# A nanobody against a DUF6978 family protein

A glutamate on a target helix, with phenylalanines and a valine nearby, offers a binder both hydrogen-bond acceptors and a greasy rim. The target is a DUF6978 family protein from Weissella confusa, possibly one domain of it, and the binder is a nanobody (VHH). Every structure and outcome here is a computed prediction, and none comes from an assay.

Target sequence: MDLGNLTPSEVDSLIKSAKTMQEKYPADMPMGKINDQFTLADNSYGVDYKFRRYRHPIDESRFSISIRIRENNNFLVRLDIQNGTHKNPDGQIIPQNHIHIYDNGGGEIKDAIARPMPNVFNGRISSIFEAIETFFVEYRVQVL

Starting nanobody: EVQLVESGGGLVQAGGSLRLSCVASGITLSNHYLAWYRQPPGNERDWVATIGLILTGYADSVKGRFTVSRDNAKNTLYLQMNSLEPEDTATYYCWDFRSKIWGQGTLVTVSS

Predicted starting complex, target first:
């Protein structure tokens, strides 16, 4: 598996594979800015990741949740909430609240293509904490 | 009208137990991210416990003594409080992260 040039089938396999957080996931509910990251390990494929939580310091409805492949920093998946529209390389404008999944369609930039937010997130983006829970289920993140 | 109503508070001796309830009306809580907070007399509200779809968390001061749970059929959030200490004396509130609604609170007094 070439992590710098994943096929769609390999991306789907990595998305559906269990990823175990290596640190204790914090129990507290901070206000304001969130900008931290955690290490994930997938022992089935031998891939390590960085899980990042970001929430805007003033506008708590604006946040981003992502998994990057540790080896090359490419995004596997990134959810962006309340951070504007996205223009794909083909010119299509994707509405606010969208997801990026690893895609070679932007060449070396694997997160150049956005898609509409998956329906599983509907009603679950009022706070970053609700969105993270859905994100953990969808992308198989296991916390200790 | 959307409401959260806490109950089950009261006066209890140190070492005792109480179970708090938070009943929702006007909304369904079944997949909501919910929390218990408490406000000791003269102090700020402190986080106590959280329950979501898959995540459960506790403040260090209550870990091992308190258990958060929910009954979706009754649209109710629970907090089981065991081995109570005088420092647990507070008004306890439930919170819904989705609707951003607080309950009215229920007072717990732990005597030494």
């Amino acid at each position: 598996m070439d992590l710098g040039n994943l096929t769609p089938s390999e991306v789907d396999s990595l998305i559906k594979s269990a990823k175990t957080m290596q640190e204790k996931y914090p129990a507290d509910m901070p206000m304001g800015k969130i900008n931290d990251q955690f290490t994930l390990a997938d022992n089935s494929y031998g891939v390590d990741y960085k899980f990042r939580r970001y929430r805007h310091p003033i506008d708590e409805s604006r946040f981003s949740i992502s998994i990057r492949i540790r080896e090359n920093n490419n995004f596997l998946v990134r959810l962006d909430i309340q951070n504007g529209t996205h223009k794909n390389p083909d010119g299509q404008i994707i509405p606010q609240n969208h997801i990026h999944i690893y895609d070679n369609g932007g060449g070396e930039i694997k997160d150049a293509i956005a898609r509409p937010m998956p329906n599983v997130f509907n009603g679950r983006i009022s706070s970053i904490f609700e969105a993270i829970e859905t994100f953990f289920v969808e992308y198989r993140v296991q916390v200790l | 009208e959307v409401q959260l109503v806490e109950s089950g508070g009261g006066l209890v001796q140190a070492g005792g137990s109480l179970r708090l309830s938070c009943v929702a009306s006007g909304i369904t809580l079944s997949n909501h991210y919910l929390a218990w907070y408490r406000q000791p007399p003269g102090n700020e509200r402190d986080w106590v416990a959280t329950i979501g779809l898959i995540l459960t968390g506790y403040a260090d001061s209550v870990k091992g003594r308190f258990t958060v749970s929910r009954d979706n059929a009754k649209n109710t959030l629970y907090l089981q409080m065991n081995s109570l200490e005088p420092e647990d004396t507070a008004t306890y509130y439930c919170w819904d992260f989705r609707s951003k609604i607080w309950g009215q609170g229920t007072l717990v007094t732990v005597s030494s």

Numbering is sequential along each chain rather than by an antibody scheme. The glutamate is target E133, which lies in helix along with F129, E130, F136 and V137. Target loops add Y25, A27 to M29, and G123 to S127. Each variant applies its swaps to the running best nanobody and is compared with it.

## 1. N31R/G57H/Y58W/R98S

In CDR1, N31 has a backbone hydrogen bond with target R124. CDR2's G57 and Y58 graze target A27, while CDR3's R98 forms a salt bridge with target E130 and hydrogen-bonds to the G123 backbone. The variant is inferior by the score and has no reliable pose. Losing the salt bridge may matter, but no swap is isolated.

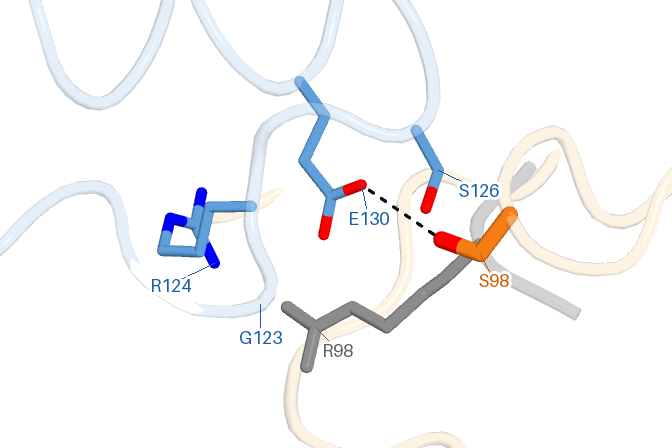
R98S near target G123, R124, S126 and E130, with the old side chain gray, the new one orange and target residues blue. Here and below, any dashes link polar atoms that lie close in one sampled model; the text follows the consensus of the predictions, so the two can differ.

## 2. R98N

Here R98, the partner of target E130 and G123, changes alone. The swap is predicted to be severely damaging, leaving the pose uncertain. Asparagine is short and neutral, so it probably cannot replace arginine's reach or its attraction to the carboxylate.

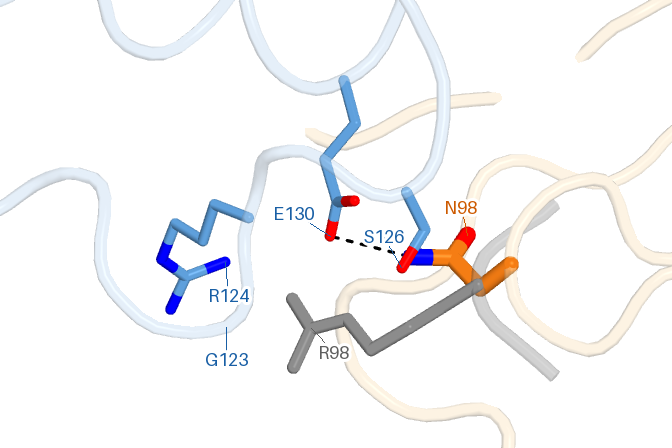
R98N beside target G123, R124, S126 and E130.

## 3. G52K

G52 in CDR2 only brushes target E133. Lysine here is predicted to destabilize the complex greatly, and no dependable pose emerges. Although the charges are complementary, there may be no room for a side chain, or the loop may need glycine's backbone freedom.

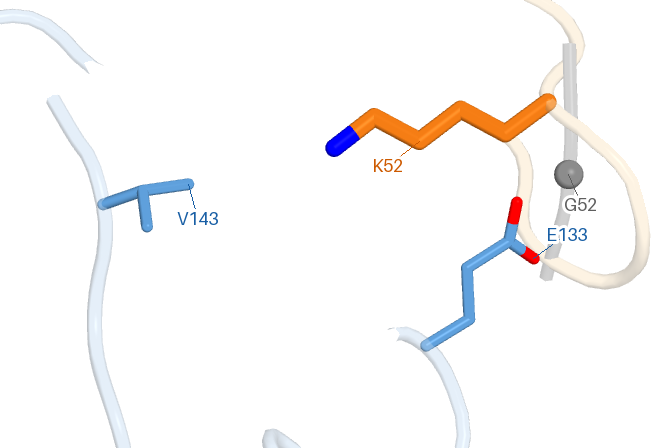
G52K with target E133 and V143.

## 4. L53I

CDR2's L53 rests against target E133 and hydrogen-bonds to it through the backbone. The variant is superior by the score and becomes the running best. Isoleucine keeps both interactions and also meets target R124, suggesting that branching nearer the backbone fits this surface better.

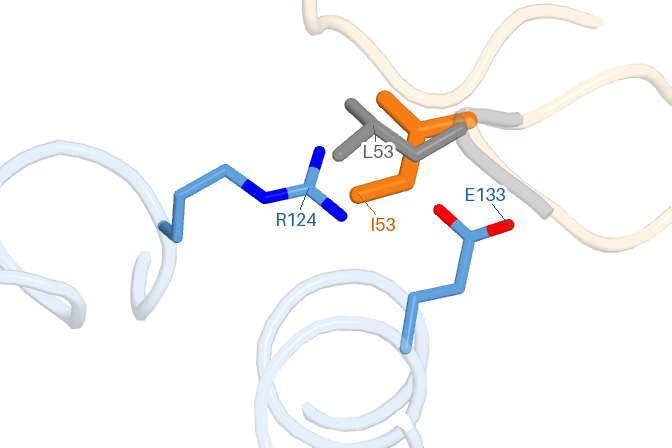
L53I with target R124 and E133.

## 5. N31W

Tryptophan replaces N31, which makes the backbone hydrogen bond with target R124. The result is far inferior by the score, without a trustworthy pose. A backbone bond could in principle survive the swap, so the likelier trouble is the bulk of the indole.

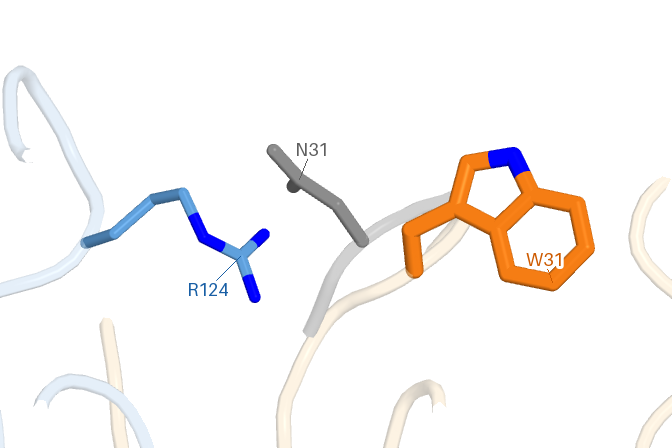
N31W next to target R124.

## 6. L55G

L55 in CDR2 lies against target Y25 and E133, with a backbone hydrogen bond to the latter. Glycine is predicted to be highly damaging, and the binder finds no convincing placement. Removing the side chain probably costs hydrophobic contact and loosens the loop.

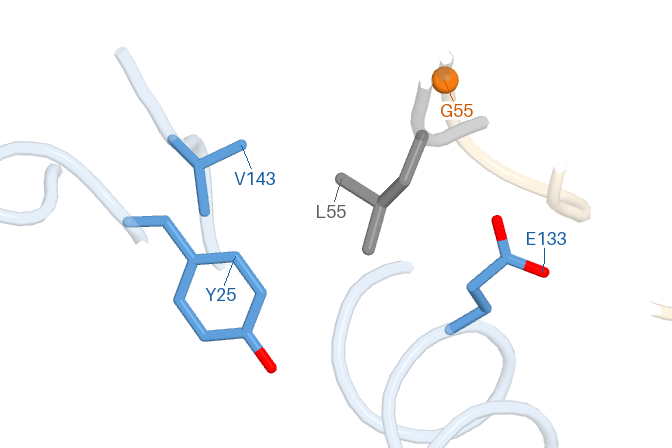
L55G laid onto the earlier design's pose, with target Y25, E133 and V143.

## 7. T50S

T50 in CDR2 touches target M29. Serine is predicted to stabilize the complex, and it joins I53 in the running best. The M29 contact remains, and binder F97 now also reaches target S127. Dropping a methyl group may let the surfaces settle differently, though the contacts say little about why.

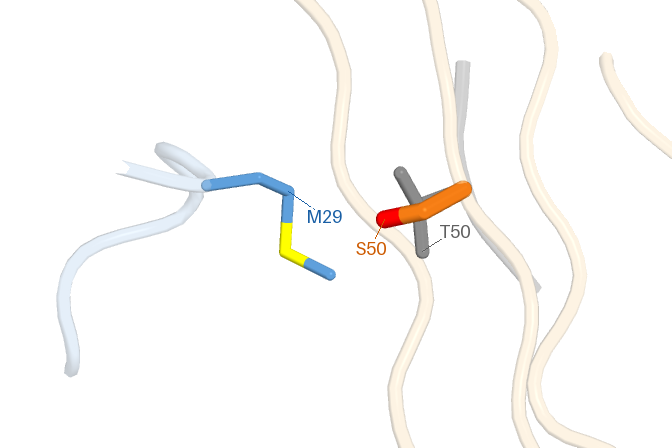
T50S against target M29.

## 8. Y33Q

CDR1's Y33 spans target M29, F129, E130 and E133. By the score, the glutamine variant is much inferior. Q33 gains a backbone hydrogen bond with E130, and new contacts appear elsewhere, but it no longer leans on E133. A flexible chain apparently covers this patch less well than a ring.

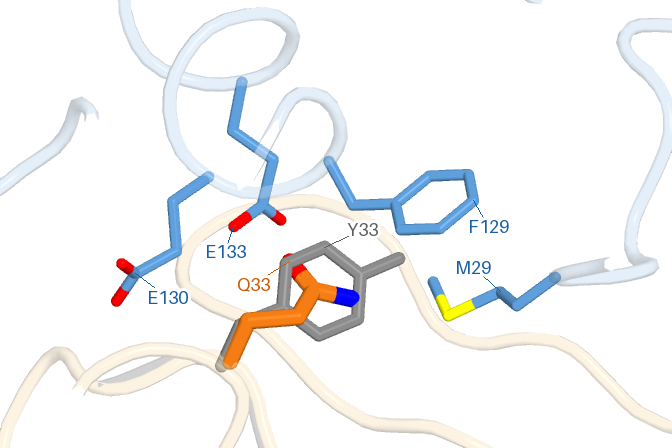
Y33Q among target M29, F129, E130 and E133.

## 9. Y33H/I54V/L55I/F97T

Y33 covers the patch just described. In CDR2, I54 touches target E133, F136 and V137, and L55 touches Y25 and E133. CDR3's F97 contacts target M29, S127 and F129. The combination is predicted to be strongly advantageous, and all its swaps enter the running best.

H33 hydrogen-bonds to target E133 and, through a backbone bond, to E130. V54 keeps its backbone bond to E133 and its F136 contact. I55 loses its backbone bond but extends to target A27 and F136, while T97 shifts to E130. Binder S50 leaves target M29 for a hydrogen bond to the A27 backbone, and framework Y37 picks up M29. A polar ring plausibly suits the glutamates, and isoleucine the aromatic rim, but the credit belongs to the set.

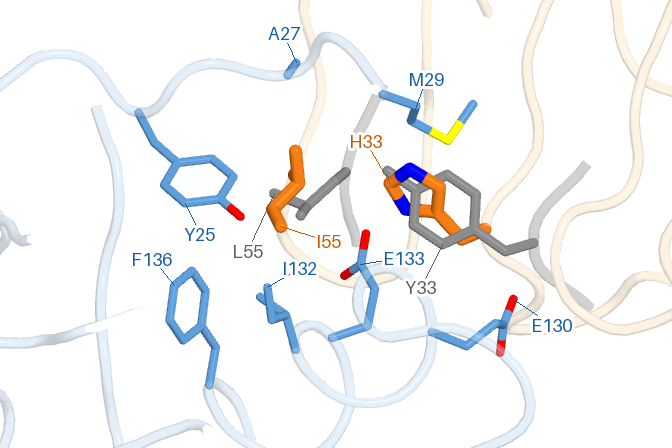
Y33H and L55I with target Y25, A27, M29, E130, I132, E133 and F136.

## 10. K100S

K100 in CDR3 touches target S126 and hydrogen-bonds to its backbone. Serine is predicted to be tolerated, with essentially no change, so the running best keeps lysine. S100 makes no lasting target contact, which suggests that the lysine's bond contributes little.

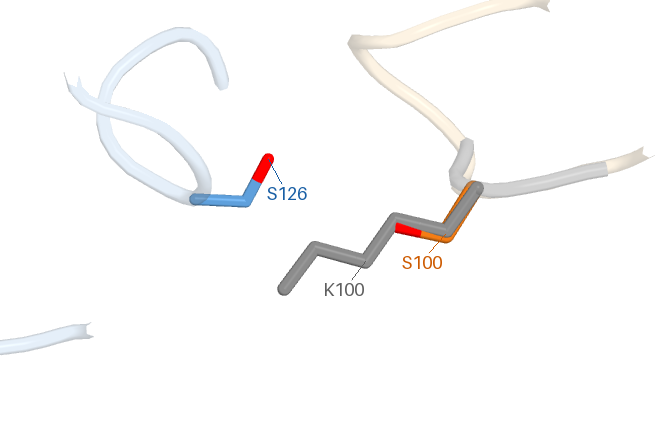
K100S near target S126.

## 11. H33T

H33 lies against target M29, E130 and E133, hydrogen-bonding with both glutamates. Threonine is predicted to destabilize the complex. The hydrogen bonds persist, but packing against E133 goes, and among other shifts binder V54 leaves target F136. As with glutamine, polarity seems a poor substitute for a ring's shape.

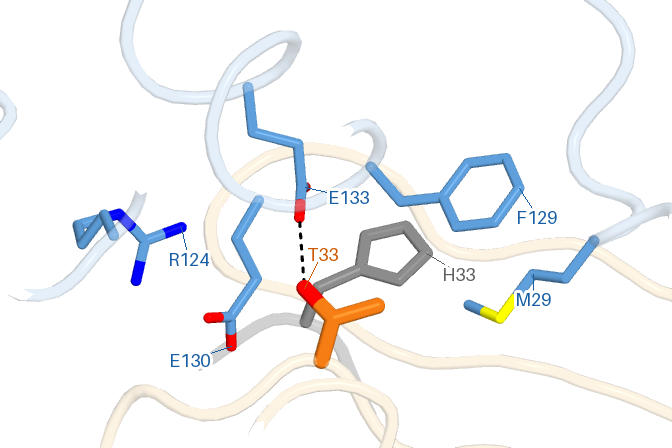
H33T with target M29, R124, F129, E130 and E133.

## 12. H33Y/V54I/I55L/R98G

H33, V54 and I55, all in contact with target E133, revert to their starting residues. R98, which pairs with target E130 and has a backbone bond with S126, becomes glycine. This variant is far inferior by the score. Y33 lacks histidine's hydrogen bond to E133, L55 misses target A27 and F136, and G98 scarcely meets the target. The lost salt bridge is a likely contributor, though the reversions may share the cost.

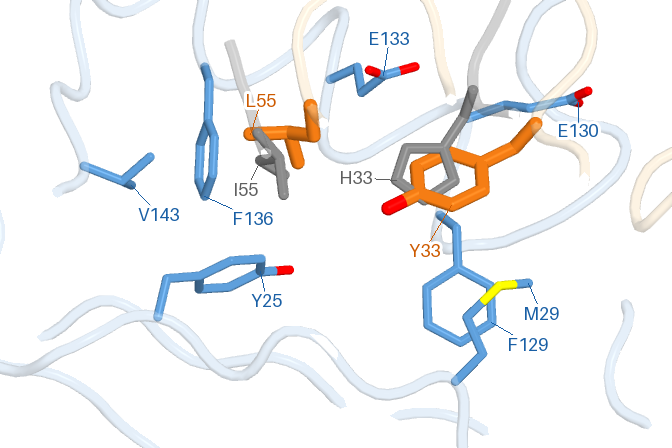
H33Y and I55L with target Y25, M29, F129, E130, E133, F136 and V143.

## 13. I55E

I55 nestles among target Y25, A27, E133 and F136. The prediction for glutamate is severe destabilization, with no credible pose. A carboxylate would sit among nonpolar groups and beside the like charge of E133. Together with L55G, this suggests the position needs a hydrophobic side chain.

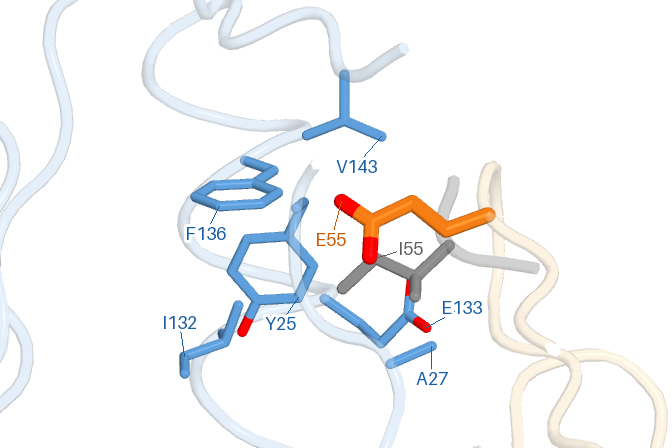
I55E laid onto the earlier design's pose, with target Y25, A27, I132, E133, F136 and V143.

## 14. H33F/S50R/V54E/R98P

H33 bonds with both target glutamates, S50 with the target's A27 backbone, V54 with E133 and R98 with E130. Changing them together is predicted to be very damaging, and the pose is unresolved. Phenylalanine and proline remove side-chain donors, arginine may crowd position 50, and glutamate may repel E133. Their effects cannot be separated.

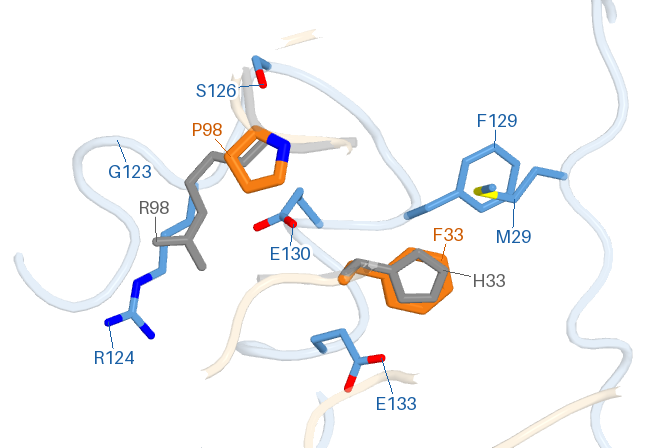
H33F and R98P laid onto the earlier design's pose, with target M29, G123, R124, S126, F129, E130 and E133.

## 15. K100R

K100, bonded to the backbone of target S126, gives way to another positive residue. The variant is inferior by the score. R100 only skims S126, but serine loses that contact without penalty, so the contacts do not explain the result.

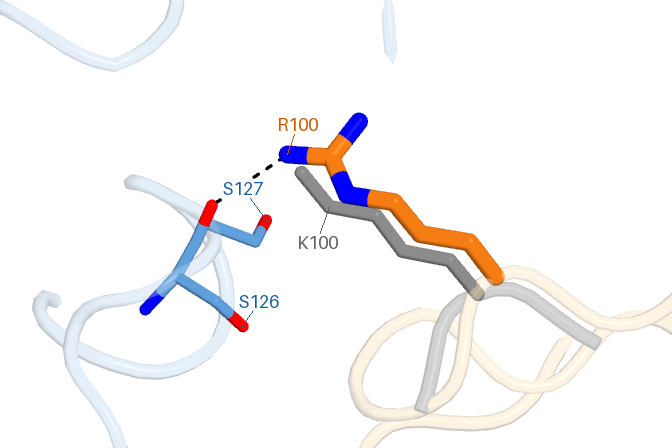
K100R near target S126 and S127.

## 16. S50T/G52K/I53V/I55T

All these swaps fall in CDR2. S50 bonds to target A27, G52 brushes E133, I53 touches E133 and V137, and I55 reaches Y25 and F136. The set is predicted to destabilize the complex sharply, and it yields no firm pose. G52K, predicted to be damaging alone, could suffice, though reduced hydrophobic surface at 53 and 55 may add to it.

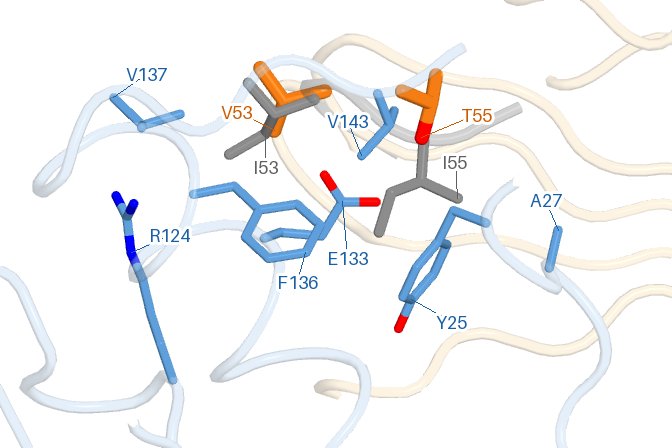
I55T and I53V laid onto the earlier design's pose, with target Y25, A27, R124, E133, F136, V137 and V143.

## 17. T56P

T56 in CDR2 makes only glancing contact with target A27. Proline proves far inferior by the score, with no reliable placement. So faint a contact hardly explains this. More likely, proline's rigid backbone distorts the loop carrying residues 53 to 55.

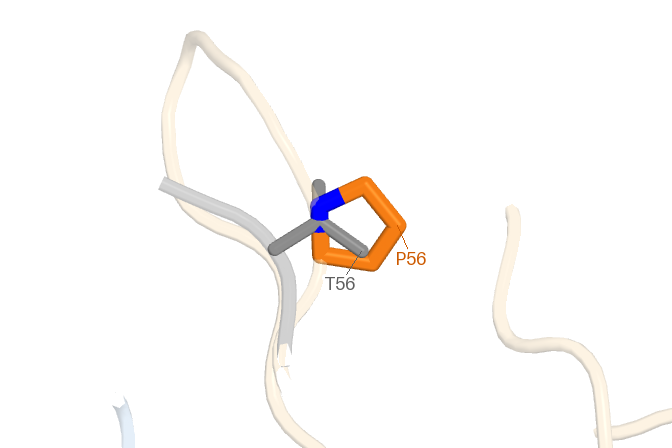
T56P laid onto the earlier design's pose, with no target residue close enough to draw.

## 18. H33F/V54Y/G57R/R98Y

H33 and R98 engage the target glutamates, V54 touches target F136, and G57 grazes target A27. These swaps are predicted to be heavily damaging and leave the pose in doubt. They remove the histidine's hydrogen bonding and the salt bridge while adding bulk to CDR2, and any of these could be responsible.

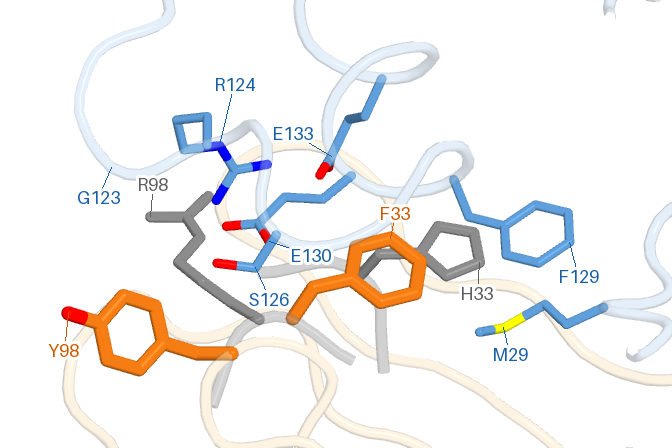
H33F and R98Y with target M29, G123, R124, S126, F129, E130 and E133.

## What the predictions favor

The best design overall is variant 9, carrying Y33H/T50S/L53I/I54V/L55I/F97T. It is far superior to the start by the score, and its interface is predicted with confidence.

Final nanobody: EVQLVESGGGLVQAGGSLRLSCVASGITLSNHHLAWYRQPPGNERDWVASIGIVITGYADSVKGRFTVSRDNAKNTLYLQMNSLEPEDTATYYCWDTRSKIWGQGTLVTVSS

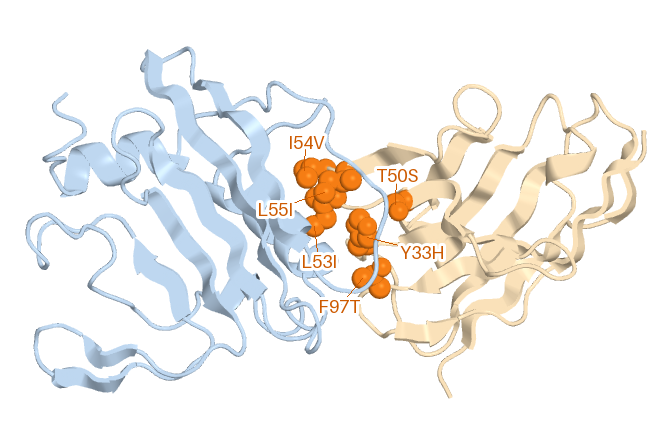
The final complex, with the target pale blue, the binder pale orange and side chains that differ from the start as orange spheres.

The predictions favor a binder built around target E133 and E130. Binder position 33 seems to need a ring, with histidine able to hydrogen-bond as well as pack, and position 98 favors arginine for its salt bridge to E130. At binder positions 53 to 55, the favored isoleucine, valine and isoleucine cover target Y25, F136 and V137, while the backbone at 53 and 54 bonds to E133. Serine is preferred to threonine at 50. V54 and T97 are supported only as part of a group, and K100's contact appears dispensable.

On the binder, the predictions argue against tryptophan at 31, glutamine or threonine at 33, lysine in place of G52, glycine or glutamate at 55, proline at 56, arginine at 100, and giving up R98.